The nanobody covered a mostly helical surface on an HTH hxlR-type domain-containing protein from Candidatus Bathyarchaeota. Hydrophobic side chains from the early part of the target's chain lay there beside a C-terminal helix rich in charged residues. All structures and binding effects described here were computed rather than measured, and may be mistaken.

Target sequence: MTVKKIFENQIFLILDFIYLNGPVRHRDIAQQTSSRGTLSLSLNSLLKEGLITRQVNTETKPIQTYYQITDKGKNLAEKLREIRKILGS

Starting nanobody: QVQLVESGGGLVQAGGSLRLSCAASRSISSKYDAGWYRQAPGKQRELVADIYPTDNTAYADSVKGRFTIARDNAKNTAYLQMNSLKPEDTAVYYCNADFFLSPSGNLWGQGTQVTVSS

Computed backbone of the complex, before any changes:
Amino acid sequence: MTVKKIFENQIFLILDFIYLNGPVRHRDIAQQTSSRGTLSLSLNSLLKEGLITRQVNTETKPIQTYYQITDKGKNLAEKLREIRKILGS
Amino acid sequence: QVQLVESGGGLVQAGGSLRLSCAASRSISSKYDAGWYRQAPGKQRELVADIYPTDNTAYADSVKGRFTIARDNAKNTAYLQMNSLKPEDTAVYYCNADFFLSPSGNLWGQGTQVTVSS
């Protein structure tokens, strides 16, 4: 395993997706991973660290859940890009 | 195949200014880091400036306050405004589009020579 394999981690992939495309629906994020069993854990980790926020619209059926990146999340996402550039992509 | 095309290089006196442009050969997603790198003879290529999809920027310490990166996503073009040029800024300047985790990877221009005379 190379050091660059760190960037294949699901949490970083989800963070980058929300960074580029937010605000996004839960279903949009689910389409980015084949592992739906760990998706909620990854999102909860990002939420707990303050890297993303979740907004739930209970007035729709079905209930709509949206995710948006925070300023802390933007900073982390951009630092990861800098680190990868040091590694030479 | 998308190509990046640099322009705006040349010979300039110390203290002068140049503006580099980097245009994509066709419309592409704007979800990439636009960057300028430079390489002087016998040295490694170094990052000069980056602009992220959020329009946040990062600069090498040696160019802060003198160089400004900008992008126009409608024109698929990135710019590097270089002011207060010094002889040590002499290098081949390369533009870069870094798609980070996307399979598209990285695109590089062919390079444009900037020569700063005293």

Residues are numbered sequentially along each chain, not by an antibody scheme. In the starting model, the binder's CDR1 placed K31 against target L20 and N21, and D33 in salt bridges with target R81 and K85. In CDR2, D50 also paired with target K85, while binder Y52, P53, T54 and N56 covered the target around Y19, L20 and E78. From CDR3, F100 and L101 reached the patch around target F7 and D16. Each round edited the incumbent, the best design up to that point.

## Round 1: D50E and F100I

Predicted binding of the D50E, F100I variant showed a large loss relative to the starting design, which remained the incumbent. Binder D50 had formed a salt bridge with target K85, and binder F100 had rested against target F7, D16, L80, R81 and R84. The variant could not be placed reliably. Glutamate lengthens the acidic side chain and isoleucine replaces a flat ring with a branched group, so either could have spoiled the fit.

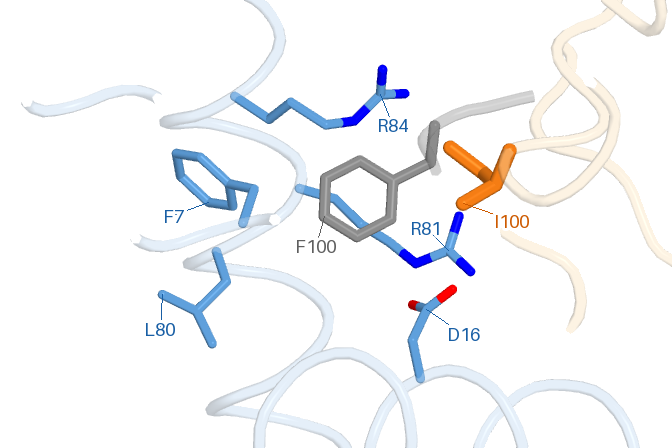
F100I is shown with target F7, D16, L80, R81 and R84, with the old side chain gray, the new one orange and target residues blue. Dashes in these pictures mark polar contacts in a single prediction; the discussion ignores those that don't recur across predictions.

## Round 2: P53R and F100L

P53R with F100L likely made a far poorer binder than the incumbent. Binder P53 had lain against target Y19 and L20, a largely nonpolar spot that may not suit a long, charged arginine. Leucine meanwhile removed the ring at binder position 100. No dependable pose emerged, and the effects of the edits could not be separated.

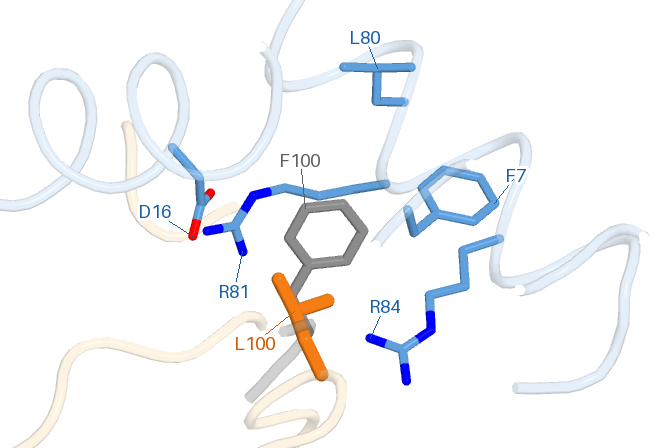
F100L is laid onto the earlier design's pose, near target F7, D16, L80, R81 and R84.

## Round 3: F100Y and N106R

With F100Y and N106R, affinity was expected to increase, and the variant became the incumbent. Binder Y100 no longer touched target F7, but kept the packing against D16, L80, R81 and R84 and the backbone hydrogen bond to R84. Binder R106 settled against target S89, which the shorter asparagine had only grazed. Binder L101 traded target D16 for R84. A hydroxyl-bearing ring may suit these partly charged surroundings, and arginine's reach may have helped, but this round alone could credit neither edit.

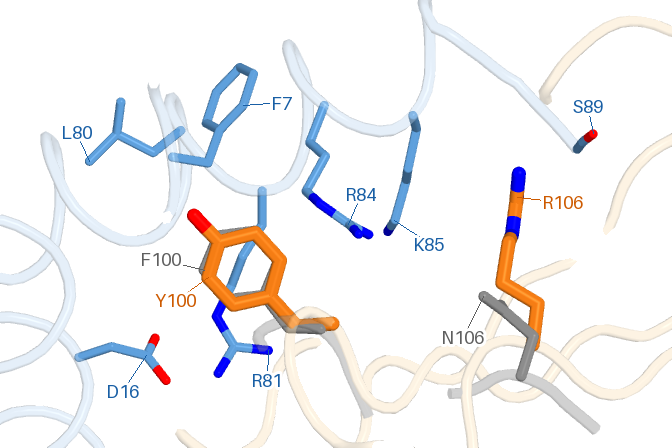
F100Y and N106R are shown with target F7, D16, L80, R81, R84, K85 and S89.

## Round 4: L101F

When L101F was introduced, the modelled complex was much weaker, and the edit was dropped. Binder L101 had touched target F7 and R84, whereas phenylalanine lay against F7, L13 and D16. Binder K31 moved its hydrogen bond from target N21 to the backbone of L20, and binder Y100 lost target L80. The larger ring may have nudged the interface out of register, although binder D33 and D50 gained some packing.

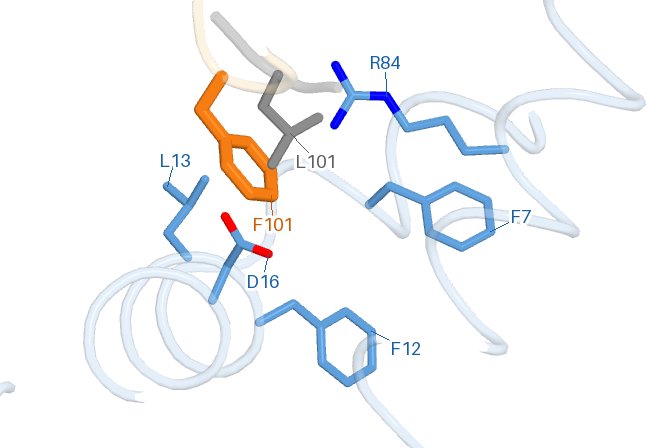
L101F is shown with target F7, F12, L13, D16 and R84.

## Round 5: D33I

For D33I, computed binding fell below that of the incumbent, so aspartate stayed. Binder D33 had formed salt bridges with target R81 and K85. The variant adopted a different pose, with its isoleucine against target R25. Losing the negative charge probably removed an anchor that had oriented the nanobody on the basic part of the helix.

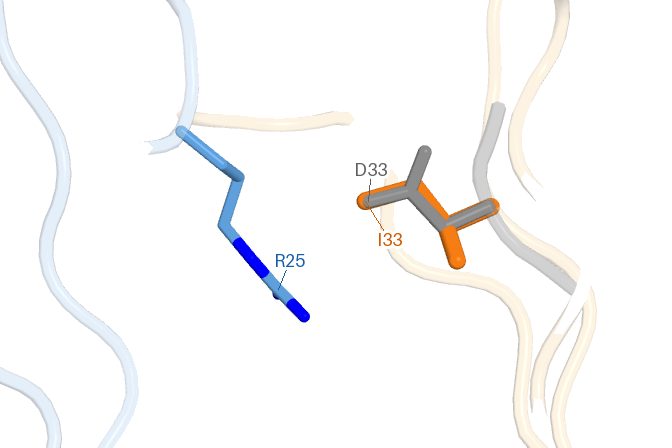
D33I is shown near target R25, with the old binder laid onto the new pose.

## Round 6: Y100E

Y100E likely gave a much poorer binder than the incumbent and was not kept. The binder's tyrosine had packed against target D16, L80, R81 and R84, and the glutamate variant had no convincing placement. Although the nearby arginines might seem to invite an acid, glutamate lacks the ring's broad surface and may also have been repelled by target D16.

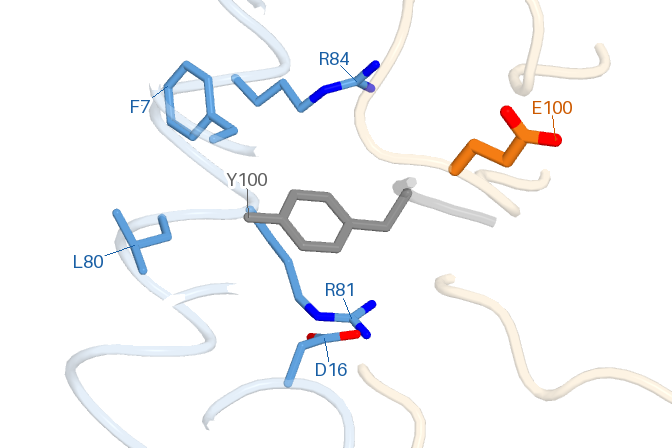
Y100E is overlaid on the earlier design's pose, beside target F7, D16, L80, R81 and R84.

## Round 7: D50S

With D50S, affinity was predicted to rise, and this design became the incumbent. Binder D50 had been salt-bridged to target K85, which serine only brushed. Binder D98 went from packing against that lysine to forming a salt bridge with it. With binder D33 also there, D50 may have been a surplus acid, costly to bury. The predicted gain came even though binder K31 lost its packing on target L20 and binder Y52 its hydrogen bond to target E82.

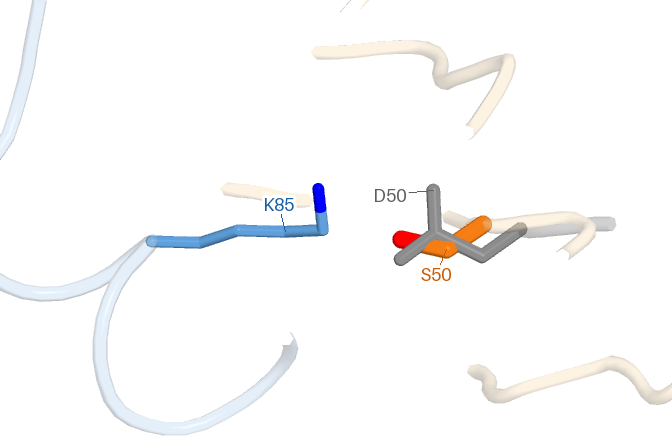
D50S is shown with target K85.

## Round 8: Y100F

When Y100F restored the original ring, the predicted complex was weaker, and tyrosine was retained. Binder F100 touched the same target residues, D16, L80, R81 and R84, and made a backbone hydrogen bond to R84. Binder L101 also gained target L13 and D16, so the contacts did not explain the loss. The comparison did isolate the hydroxyl, suggesting that tyrosine had contributed in round 3.

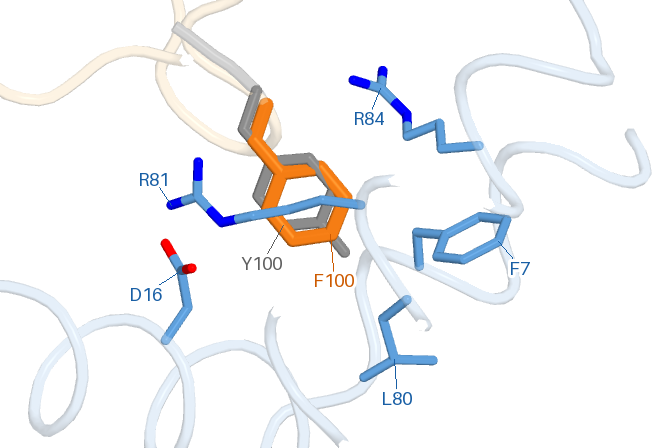
Y100F is shown with target F7, D16, L80, R81 and R84.

## Round 9: Y100L

Modelled binding of the Y100L variant was far below that of the incumbent, which stood. Leucine kept target R81 but lost D16, L80 and R84, and neighbouring binder L101 came away from target F7 and R84. Binder K31 shifted from target N21 to L20, and binder Y37 met target S89. Leucine seemed too small to span the site and support the rest of CDR3.

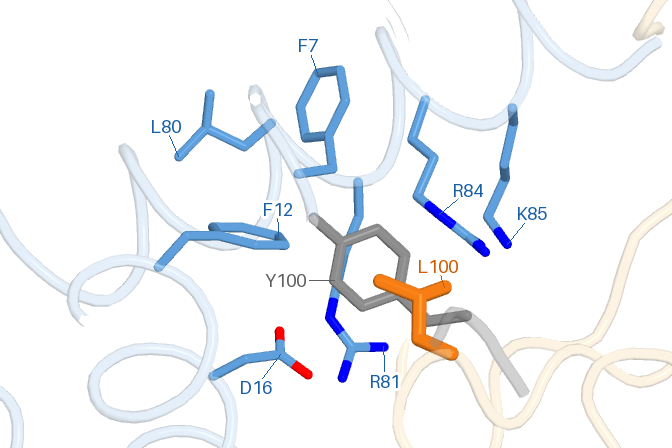
Y100L is shown with target F7, F12, D16, L80, R81, R84 and K85.

## Round 10: K31L

K31L probably produced a far poorer binder and was set aside. Binder K31 had donated a hydrogen bond to target N21, which a leucine side chain cannot do. The variant had no trustworthy pose, suggesting that this polar contact helped position CDR1.

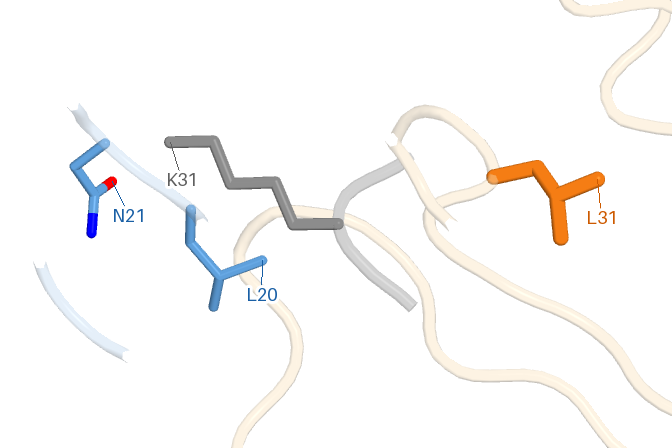
K31L is laid onto the earlier design's pose, next to target L20 and N21.

## Round 11: Y100M and L101T

With Y100M and L101T together, affinity was expected to drop sharply, and neither was kept. Methionine held on to target R81 and R84 but not D16 or L80. Threonine made no lasting contact where binder L101 had met target F7 and R84, and binder R106 left target S89. Both edits reduced the packing surface of CDR3, a plausible cause, though their shares were unknown.

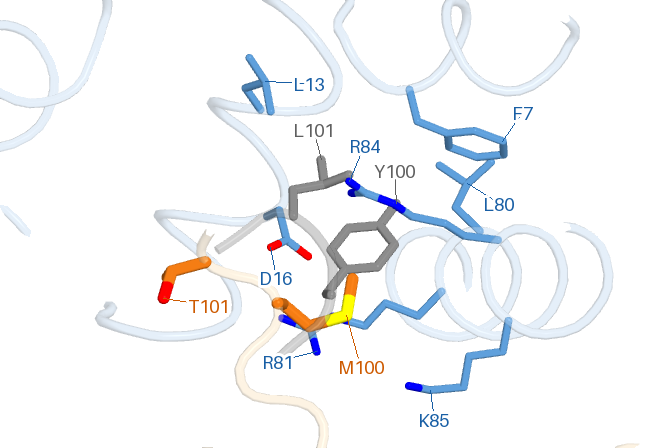
Y100M and L101T are shown with target F7, L13, D16, L80, R81, R84 and K85.

## Round 12: K31W

When K31W was introduced, the complex was predicted to be far weaker, so lysine stayed. No reliable pose replaced the one in which binder K31 had bonded to target N21. Tryptophan can donate a hydrogen bond, but its rigid, uncharged bulk was probably a poor substitute for a flexible amine-tipped chain.

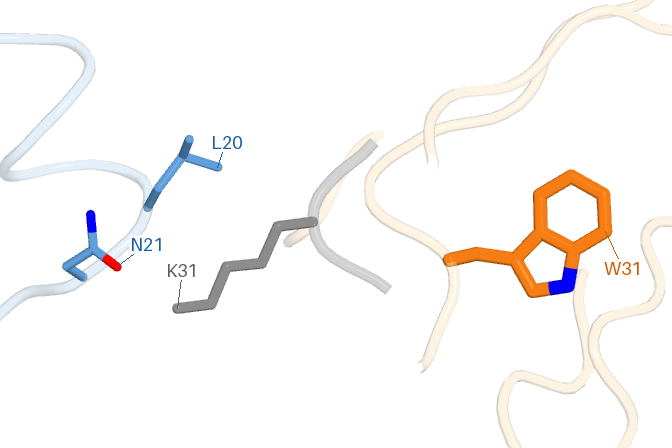
K31W is overlaid on the earlier design's pose, with target L20 and N21.

## Round 13: Y52R

For Y52R, computed binding showed a large loss, leaving the incumbent unchanged. Binder Y52 had lain across target E78 and R81, and the variant could not be positioned with confidence. Arginine could in principle pair with target E78, but it gave up the ring and may have brought positive charge too close to target R81.

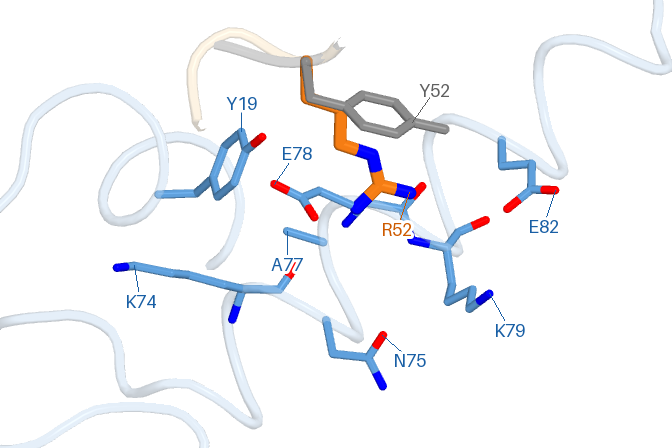
Y52R is laid onto the earlier design's pose, among target Y19, K74, N75, A77, E78, K79 and E82.

## Round 14: K31T

K31T likely made a much poorer binder and was discarded. Threonine lost the lysine's hydrogen bond to target N21 and only skimmed L20. Binder Y37, S50 and L101 gained packing on target S89, K85 and L13 respectively, while binder R106 lost target S89. Taken with leucine and tryptophan, this suggested that the position needed lysine's reach or charge, and that polarity alone was insufficient.

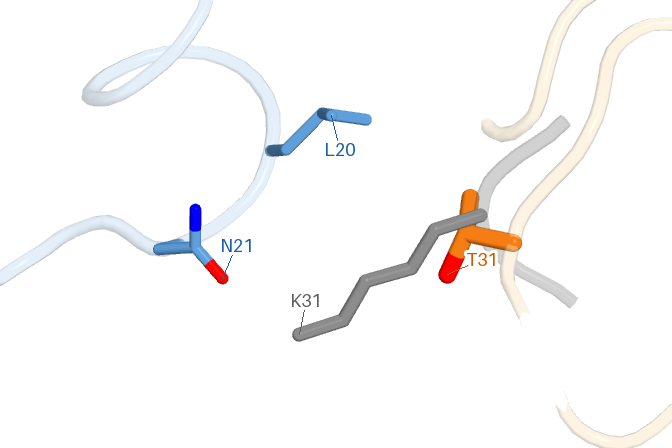
K31T is shown with target L20 and N21.

## Round 15: Y52L

With Y52L, affinity was predicted to fall steeply, and the incumbent held. The binder's tyrosine had packed against target E78 and R81, while the leucine variant found no clear pose. Because leucine is neutral, charge repulsion could not explain both losses at this position. The missing phenol ring was the likelier common cause.

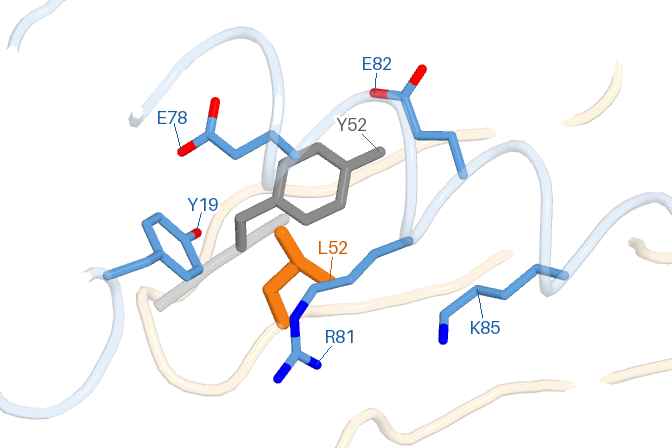
Y52L is shown with target Y19, E78, R81, E82 and K85.

## Round 16: P53F

When P53F was introduced, the modelled complex was much weaker, and proline was kept. Binder P53 had fitted against target Y19 and L20, and the variant's placement was uncertain. Phenylalanine suits such neighbours chemically, so its bulk or the loss of proline's hold on the loop shape may have been responsible. Either would also fit the arginine of round 2.

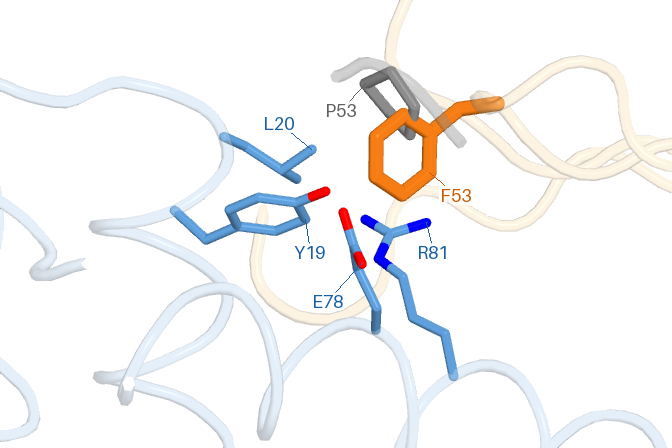
P53F is shown with target Y19, L20, E78 and R81.

## The resulting design

The best design overall was the incumbent from round 7, carrying D50S, F100Y and N106R. It was predicted to bind far better than the start, with a confidently modelled interface.

Final nanobody: QVQLVESGGGLVQAGGSLRLSCAASRSISSKYDAGWYRQAPGKQRELVASIYPTDNTAYADSVKGRFTIARDNAKNTAYLQMNSLKPEDTAVYYCNADFYLSPSGRLWGQGTQVTVSS

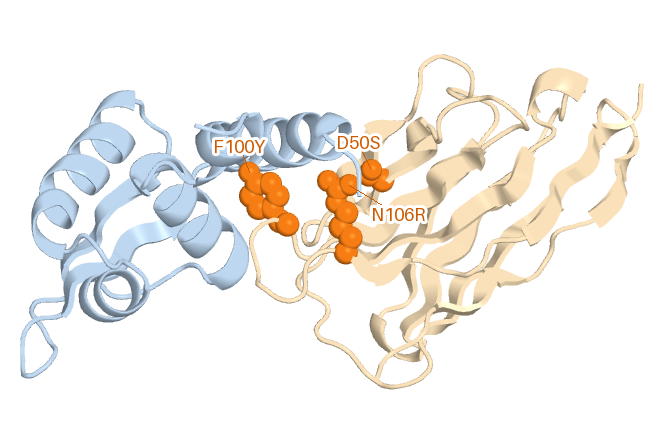
The whole final complex is shown with the target pale blue, the binder pale orange and the side chains that differ from the start as orange spheres.

The predictions favored an aromatic ring at binder position 100, tyrosine over phenylalanine, against target D16, L80, R81 and R84. Beside it they preferred binder L101 on target F7 and R84. They also favored binder K31 bonded to target N21, binder Y52 across target E78 and R81, and compact binder P53 on target Y19 and L20. Binder T54 and N56 hydrogen-bonded to target E78 but were never varied.

Around target R81 and K85, the preferred arrangement had acids at binder positions 33 and 98, the latter untested, and a small, neutral serine at 50. Binder R106 reached target G88, S89 and the backbone of R84, although it sat near that arginine's like charge and was never tried alone. The changes to avoid, on these predictions, were removing the binder's rings at 52 or 100, adding bulk at 53 or 101, replacing the lysine at 31 and making 33 hydrophobic.